The surface covered by this nanobody lay across helices, strands and loops of a GNAT family N-acetyltransferase from Actinomycetes. It mixed charged and aromatic side chains with stretches rich in proline and glycine. All structures were computed rather than measured, and every verdict on binding was a prediction drawn from a modeled interface.

Target sequence: MAGEWEITPATRADAGEILTLQRACWVQEAIANDDLRIPTLHETLADVQAGLGEWDTYVVRQAGRLIGSVRGRTVSPDGGVDGGVDAADAEWEIGRLMVAPDLQGGGLGRALLEHIQAVAPAGVRRMWLFTGAASERNHRLYARAGFRLRRDRPGPGPTAVVFAKTVR

Starting nanobody (VHH, 120 residues): QVQLVESGGGLVQPGGSLRLSCAASGFGFEFFGMTWVRQAPGKGPEWIAVIQNDGPTHRTDSTKGRFTISRDNAKNTLYLQMTSLKPEDTALYYCAKAEYSGYPASPVYRGPGTQVTVSS

This is the structural model for those sequences.
Amino acid sequence: MAGEWEITPATRADAGEILTLQRACWVQEAIANDDLRIPTLHETLADVQAGLGEWDTYVVRQAGRLIGSVRGRTVSPDGGVDGGVDAADAEWEIGRLMVAPDLQGGGLGRALLEHIQAVAPAGVRRMWLFTGAASERNHRLYARAGFRLRRDRPGPGPTAVVFAKTVR
Amino acid sequence: QVQLVESGGGLVQPGGSLRLSCAASGFGFEFFGMTWVRQAPGKGPEWIAVIQNDGPTHRTDSTKGRFTISRDNAKNTLYLQMTSLKPEDTALYYCAKAEYSGYPASPVYRGPGTQVTVSS
């Protein structure tokens, strides 16, 4: 298959390039949603490094360049991320699905989304993520992957909406 | 440098109240969500509440509405108002800069904490 990508777990050495990709991708999100206060535009290298310790983060490189990233983690329905969650009630939070702007539209986003779903722990019954309310390309990507808009579940801010998918 | 300094803990009788404060510096406080977490002796950390950069809050059901998070962006200060305190609330309470995620917020950069002890 032309365009095959090797998706690998991120390491601490990837943090600088992840931050760079994050800045590039989230400026598009900020413009689309008219929201320059979005925290991801204000995060630092230390914030990204901390995130690598809290999430299962995956990256893709092409000719040495980091061109894509996505992350996932187990969360509880009651708001905890600790190990006290019953596996039958556990949810998989997906986030920071990012593709270099010059490479968007070529299927890498779909490949990353498929990968992060496939690595979810066994027994997870629901996957979810959030995105900007005006981020139409993302909405289409998630809908094609079987996620549905959940208006009954608030996002992390007033311009963010939640998409969710029931597994099995 | 990110600095978070908690205060307001202490010894209180069951049924009492405390207001914890967290003074923040070294980052753009107004752009980030903030969270309170507690850790009882011998237990893992327990998330309590998060407040977003623009004010919306979410809190754990385990405290049954007795704890209220708030912030004052002009003073770079985060608060936790605790009421109807019980012995099981005894823990080290610390604030943290919240990661931008759906929720629950993961603590990134925490302060050293302030001890709350609820005992007769």

Residues were numbered sequentially along each chain, not by an antibody convention. Each round placed one mutation in the incumbent, the best design up to that point.

## Round 1: G102E

In predicted binding, the G102E variant was impaired, and the start remained the incumbent. Gly102, in the binder's CDR3 loop, had made a backbone hydrogen bond to target Glu93. The variant could not be placed reliably, but a new carboxylate near Glu93 may have brought both repulsion and crowding.

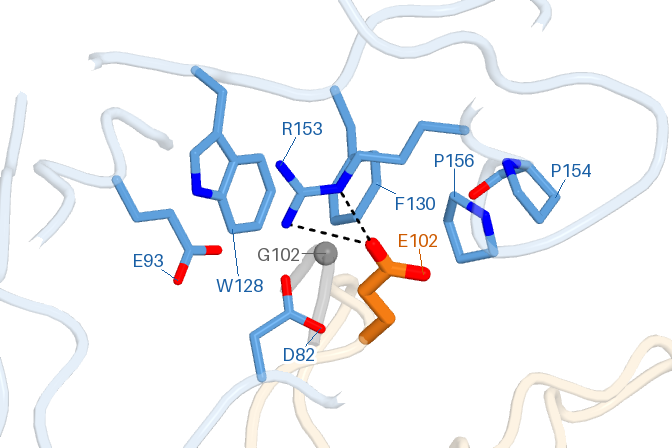
G102E near target Glu93, Trp128 and Phe130, with the old residue in gray, the new in orange and the target's residues in blue. In every panel, a dashed line is a polar contact in that particular model; the discussion ignores those that don't recur across predictions.

## Round 2: F31M

Once F31M was introduced, the nanobody was predicted to bind more weakly. Phe31, in CDR1, had rested against target Arg37 and His42. Methionine yielded no trustworthy complex; its flexible chain was perhaps a poor substitute for a flat ring against these planar groups.

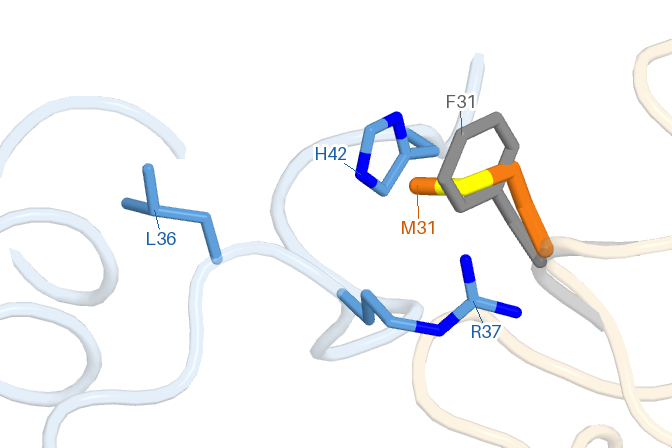
F31M laid onto the earlier design's pose, beside target Leu36, Arg37 and His42.

## Round 3: F31D

Carrying F31D, the binder fell behind the incumbent in modeled binding. Aspartate could in principle have paired with target Arg37, but no dependable pose emerged. The charge apparently did not repay the loss of the ring.

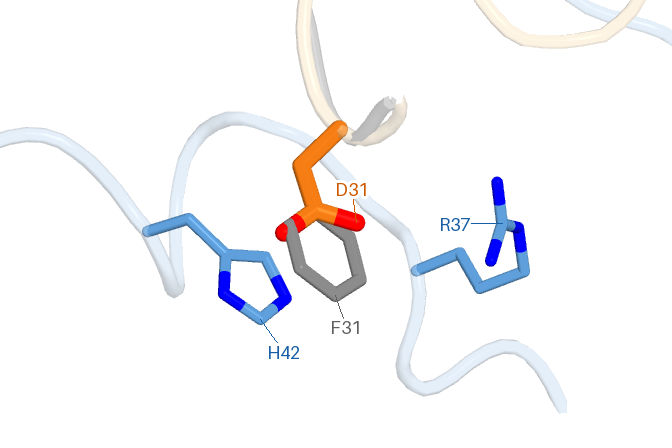
F31D superimposed on the earlier pose, with target Arg37 and His42.

## Round 4: V108W

Predicted binding after V108W was worse than the incumbent's. Val108, in CDR3, had made a nonpolar contact with target Ala50. Tryptophan may have been too bulky there, although the variant's placement was too uncertain to show this.

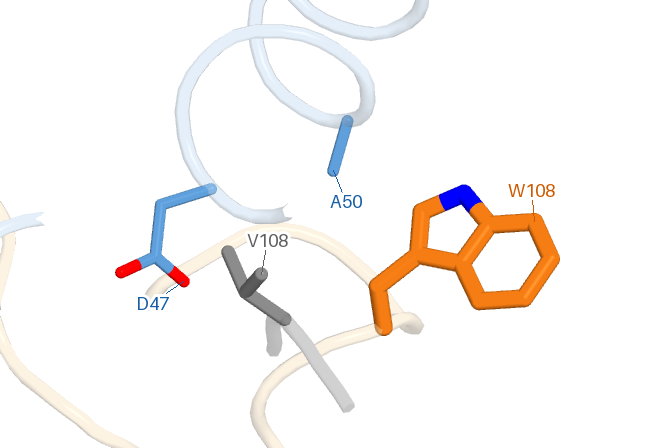
V108W beside target Asp47 and Ala50.

## Round 5: K97H

K97H was predicted to weaken binding. Lys97, at the base of CDR3, had formed a salt bridge with target Asp47. The variant's contacts were unresolved, but histidine, shorter and mostly neutral, probably could not sustain that pairing.

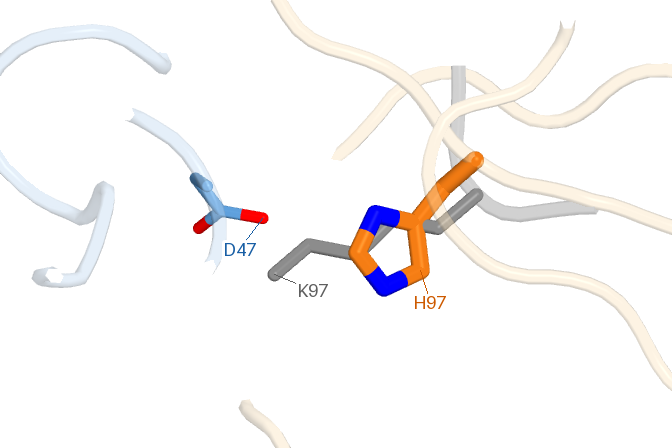
K97H laid onto the earlier pose, with target Asp47.

## Round 6: F31L

In computed binding, the F31L variant was impaired. Leucine kept this CDR1 position hydrophobic but offered target Arg37 and His42 no aromatic face. With no reliable pose for the variant, that explanation remained an inference.

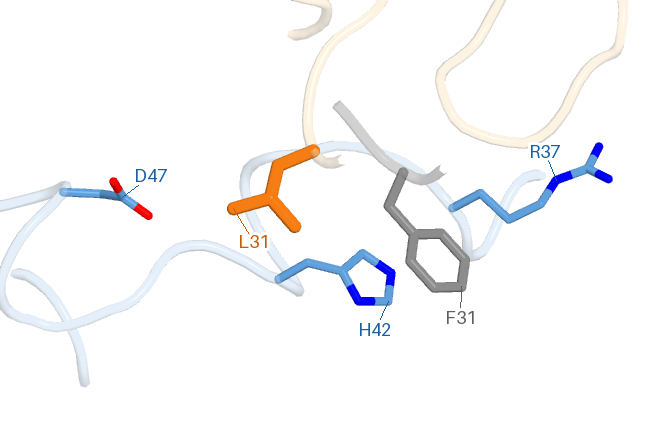
F31L near target Arg37, His42 and Asp47.

## Round 7: E99D

With E99D introduced, the nanobody became a tighter binder in the prediction and took over as incumbent. Glu99, in CDR3, had hydrogen-bonded to and lain against target Trp55 while forming a salt bridge with target Arg71. Asp99 kept only the hydrogen bond, and binder Tyr109 gained one to target Asp47.

The contacts at position 99 alone did not explain the gain. Possibly the shorter side chain let the loop settle more favorably.

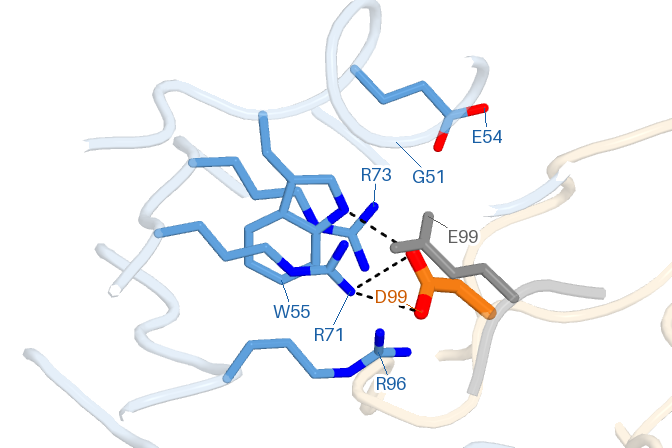
E99D among target Trp55, Arg71 and Arg73.

## Round 8: F32T

Carrying F32T, the binder was severely impaired in predicted binding relative to the incumbent. Phe32, in CDR1, had covered target Pro39, His42 and Glu43. Small, polar threonine presumably could not span that patch, and the variant found no well-defined position on the target.

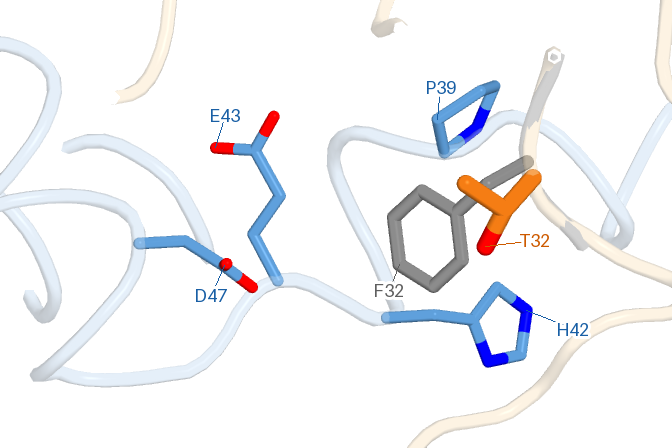
F32T overlaid on the earlier pose, with target Pro39, His42 and Glu43.

## Round 9: N53Y

Modeled binding after N53Y was better than the incumbent's, and the mutation was kept. Asn53, in CDR2, had hydrogen-bonded to the backbone of target Arg37. Tyr53 instead hydrogen-bonded to target Asp35 and lay against Arg37, Ile38, Pro39, Gly157 and Pro158.

A ring with a polar tip thus bridged two target loops. This seemingly outweighed losing both the asparagine's bond and a backbone hydrogen bond from binder Glu30 to target Arg37.

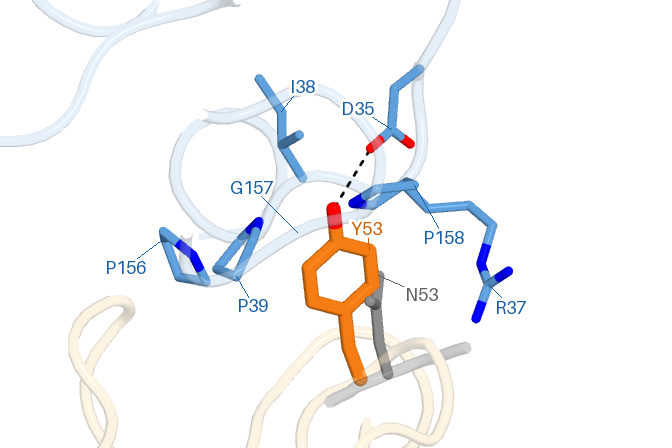
N53Y with target Asp35, Arg37, Ile38, Pro39, Gly157 and Pro158.

## Round 10: Y53G

Y53G was predicted to weaken binding greatly, so N53Y/E99D remained the incumbent. Glycine removed the side chain that had reached target Asp35 and joined the two loops, and it may also have loosened CDR2. No credible complex was obtained.

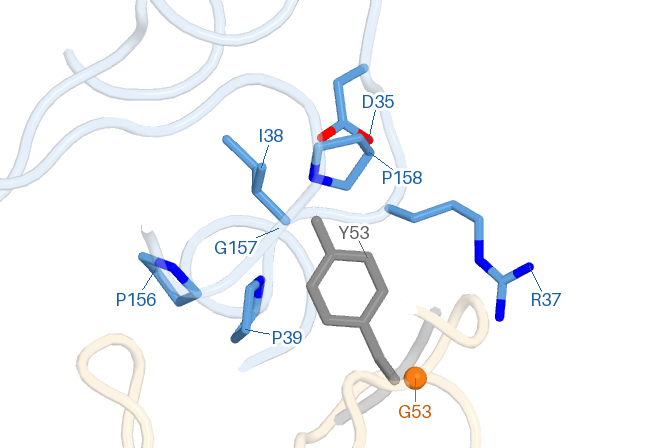
Y53G near target Asp35, Arg37, Pro39 and Pro158.

## Round 11: F31D

In predicted binding, the F31D variant of N53Y/E99D was badly impaired. Its placement was again uncertain. The mutations acquired elsewhere apparently had not made the ring against target Arg37 and His42 dispensable.

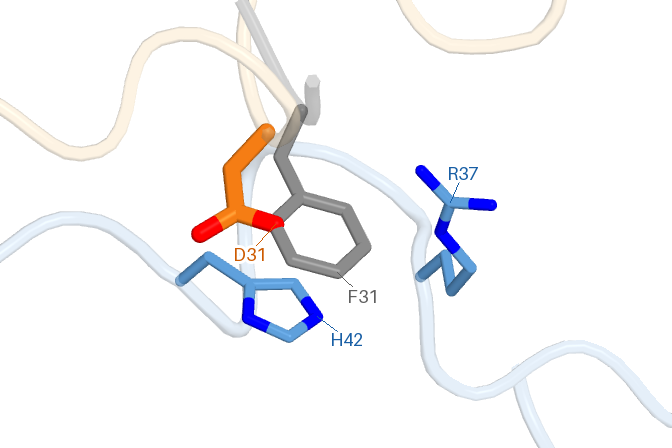
F31D beside target Arg37 and His42.

## Round 12: S106N

Once S106N was introduced, predicted binding was neither appreciably tighter nor weaker, and the incumbent stayed. Ser106, in CDR3, had only grazed target Ala50 and Glu54, whereas Asn106 leaned on target Arg73. This exchange of contacts seemed to bring little net benefit.

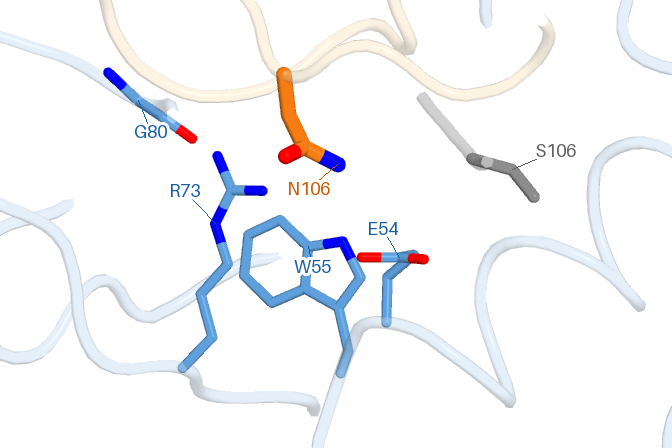
S106N with the old binder laid onto the new pose, near target Glu54, Trp55 and Arg73.

## Round 13: F31L

Carrying F31L, the binder fell far below the N53Y/E99D incumbent in computed binding. Leu31 still touched target His42 but no longer Arg37, and binder Tyr53 lost contact with target Gly157. Binder Asp54 also came close to the like-charged target Asp35.

Binder Gln52 and His58 gained hydrogen bonds to the backbone of target Pro156 and Gly155, respectively. These apparently could not offset the poorer packing and likely repulsion.

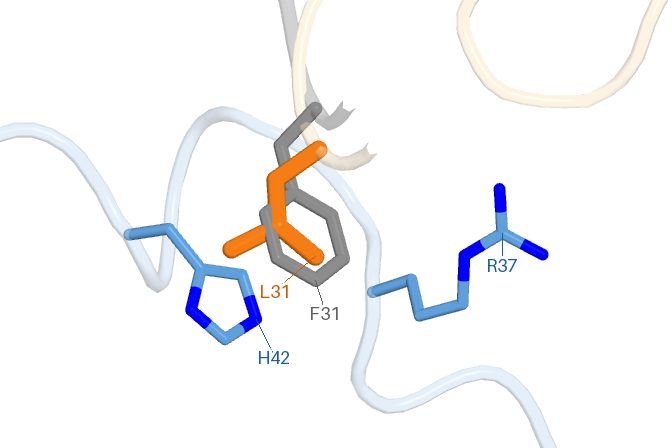
F31L with target Arg37 and His42.

## Round 14: D54Y

Predicted binding after D54Y surpassed the incumbent's, and the mutation was carried forward. Asp54, in CDR2, had rested on target Gly157 and Pro158. Tyr54 kept those contacts, added Pro156 and hydrogen-bonded to the backbone of Gly155 and Gly157. Elsewhere, binder Tyr103 gained a hydrogen bond to the backbone of target Ser76, while binder Tyr53 left target Gly157.

Tyrosine plausibly suited this loop because the prolines offered nonpolar surface and the glycines left the backbone accessible. Removing a negative charge in the vicinity of target Asp35 may also have helped.

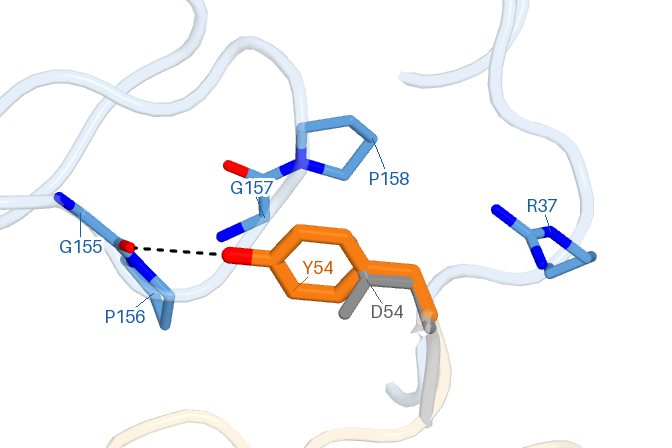
D54Y beside target Gly155, Pro156, Gly157 and Pro158.

## Round 15: S106H

S106H was predicted to weaken binding and was not kept. In the incumbent, Ser106 sat against target Glu54; His106 only brushed Glu54 and Arg73. Binder Tyr103 lost its contact with target Arg73 and its bond to Ser76, and binder Val37 parted from target Val81.

In return, binder Ser101 met target Trp55 and hydrogen-bonded to Arg73, while binder Gly102 regained its backbone bond to target Glu93. The larger side chain may have shifted CDR3 into a less favorable arrangement overall.

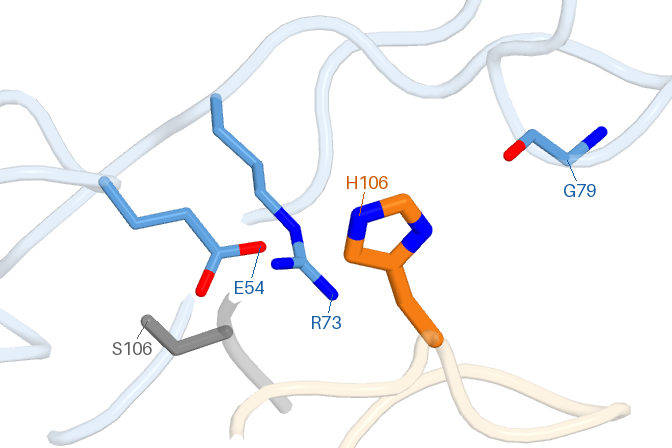
S106H with the old binder laid onto the new pose, near target Glu54, Arg73 and Gly79.

## The design and its interface

The best design of the series was N53Y/D54Y/E99D. It was predicted to bind far better than the start, and its interface was modeled with confidence.

Final sequence: QVQLVESGGGLVQPGGSLRLSCAASGFGFEFFGMTWVRQAPGKGPEWIAVIQYYGPTHRTDSTKGRFTISRDNAKNTLYLQMTSLKPEDTALYYCAKADYSGYPASPVYRGPGTQVTVSS

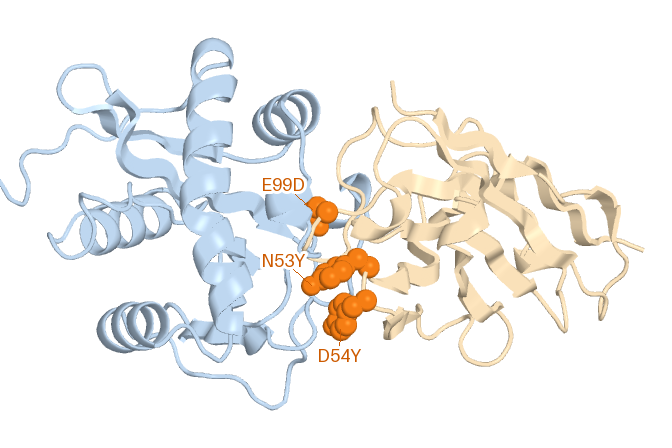
The whole final complex, with the target in pale blue, the binder in pale orange and the side chains of N53Y/D54Y/E99D as orange spheres.

The predictions favored aromatic side chains against the target's loops and the adjoining helical surface. In CDR1, these were Phe31 on target Arg37 and His42, and Phe32 on target Pro39, His42 and Glu43. In CDR2, they were tyrosines that both packed and hydrogen-bonded: Tyr53 around target Asp35 to Pro39, and Tyr54 along target Gly155 to Pro158.

In CDR3, the predictions favored a long, positive Lys97 opposite target Asp47 and a short, acidic Asp99, which paired with target Arg73 in the final model. Compact residues fared best at binder positions 102 (glycine), 106 (serine or asparagine) and 108 (valine). Binder Tyr100, Tyr103 and Tyr109 also lined the interface, as did framework Val37, Pro45 and Trp47 around target Val81, though none was tested by mutation.

The changes to avoid, by these predictions, were removing the rings at binder positions 31, 32 or 53, giving up the lysine at 97, placing glutamate at 102, and adding a bulky ring at 106 or 108.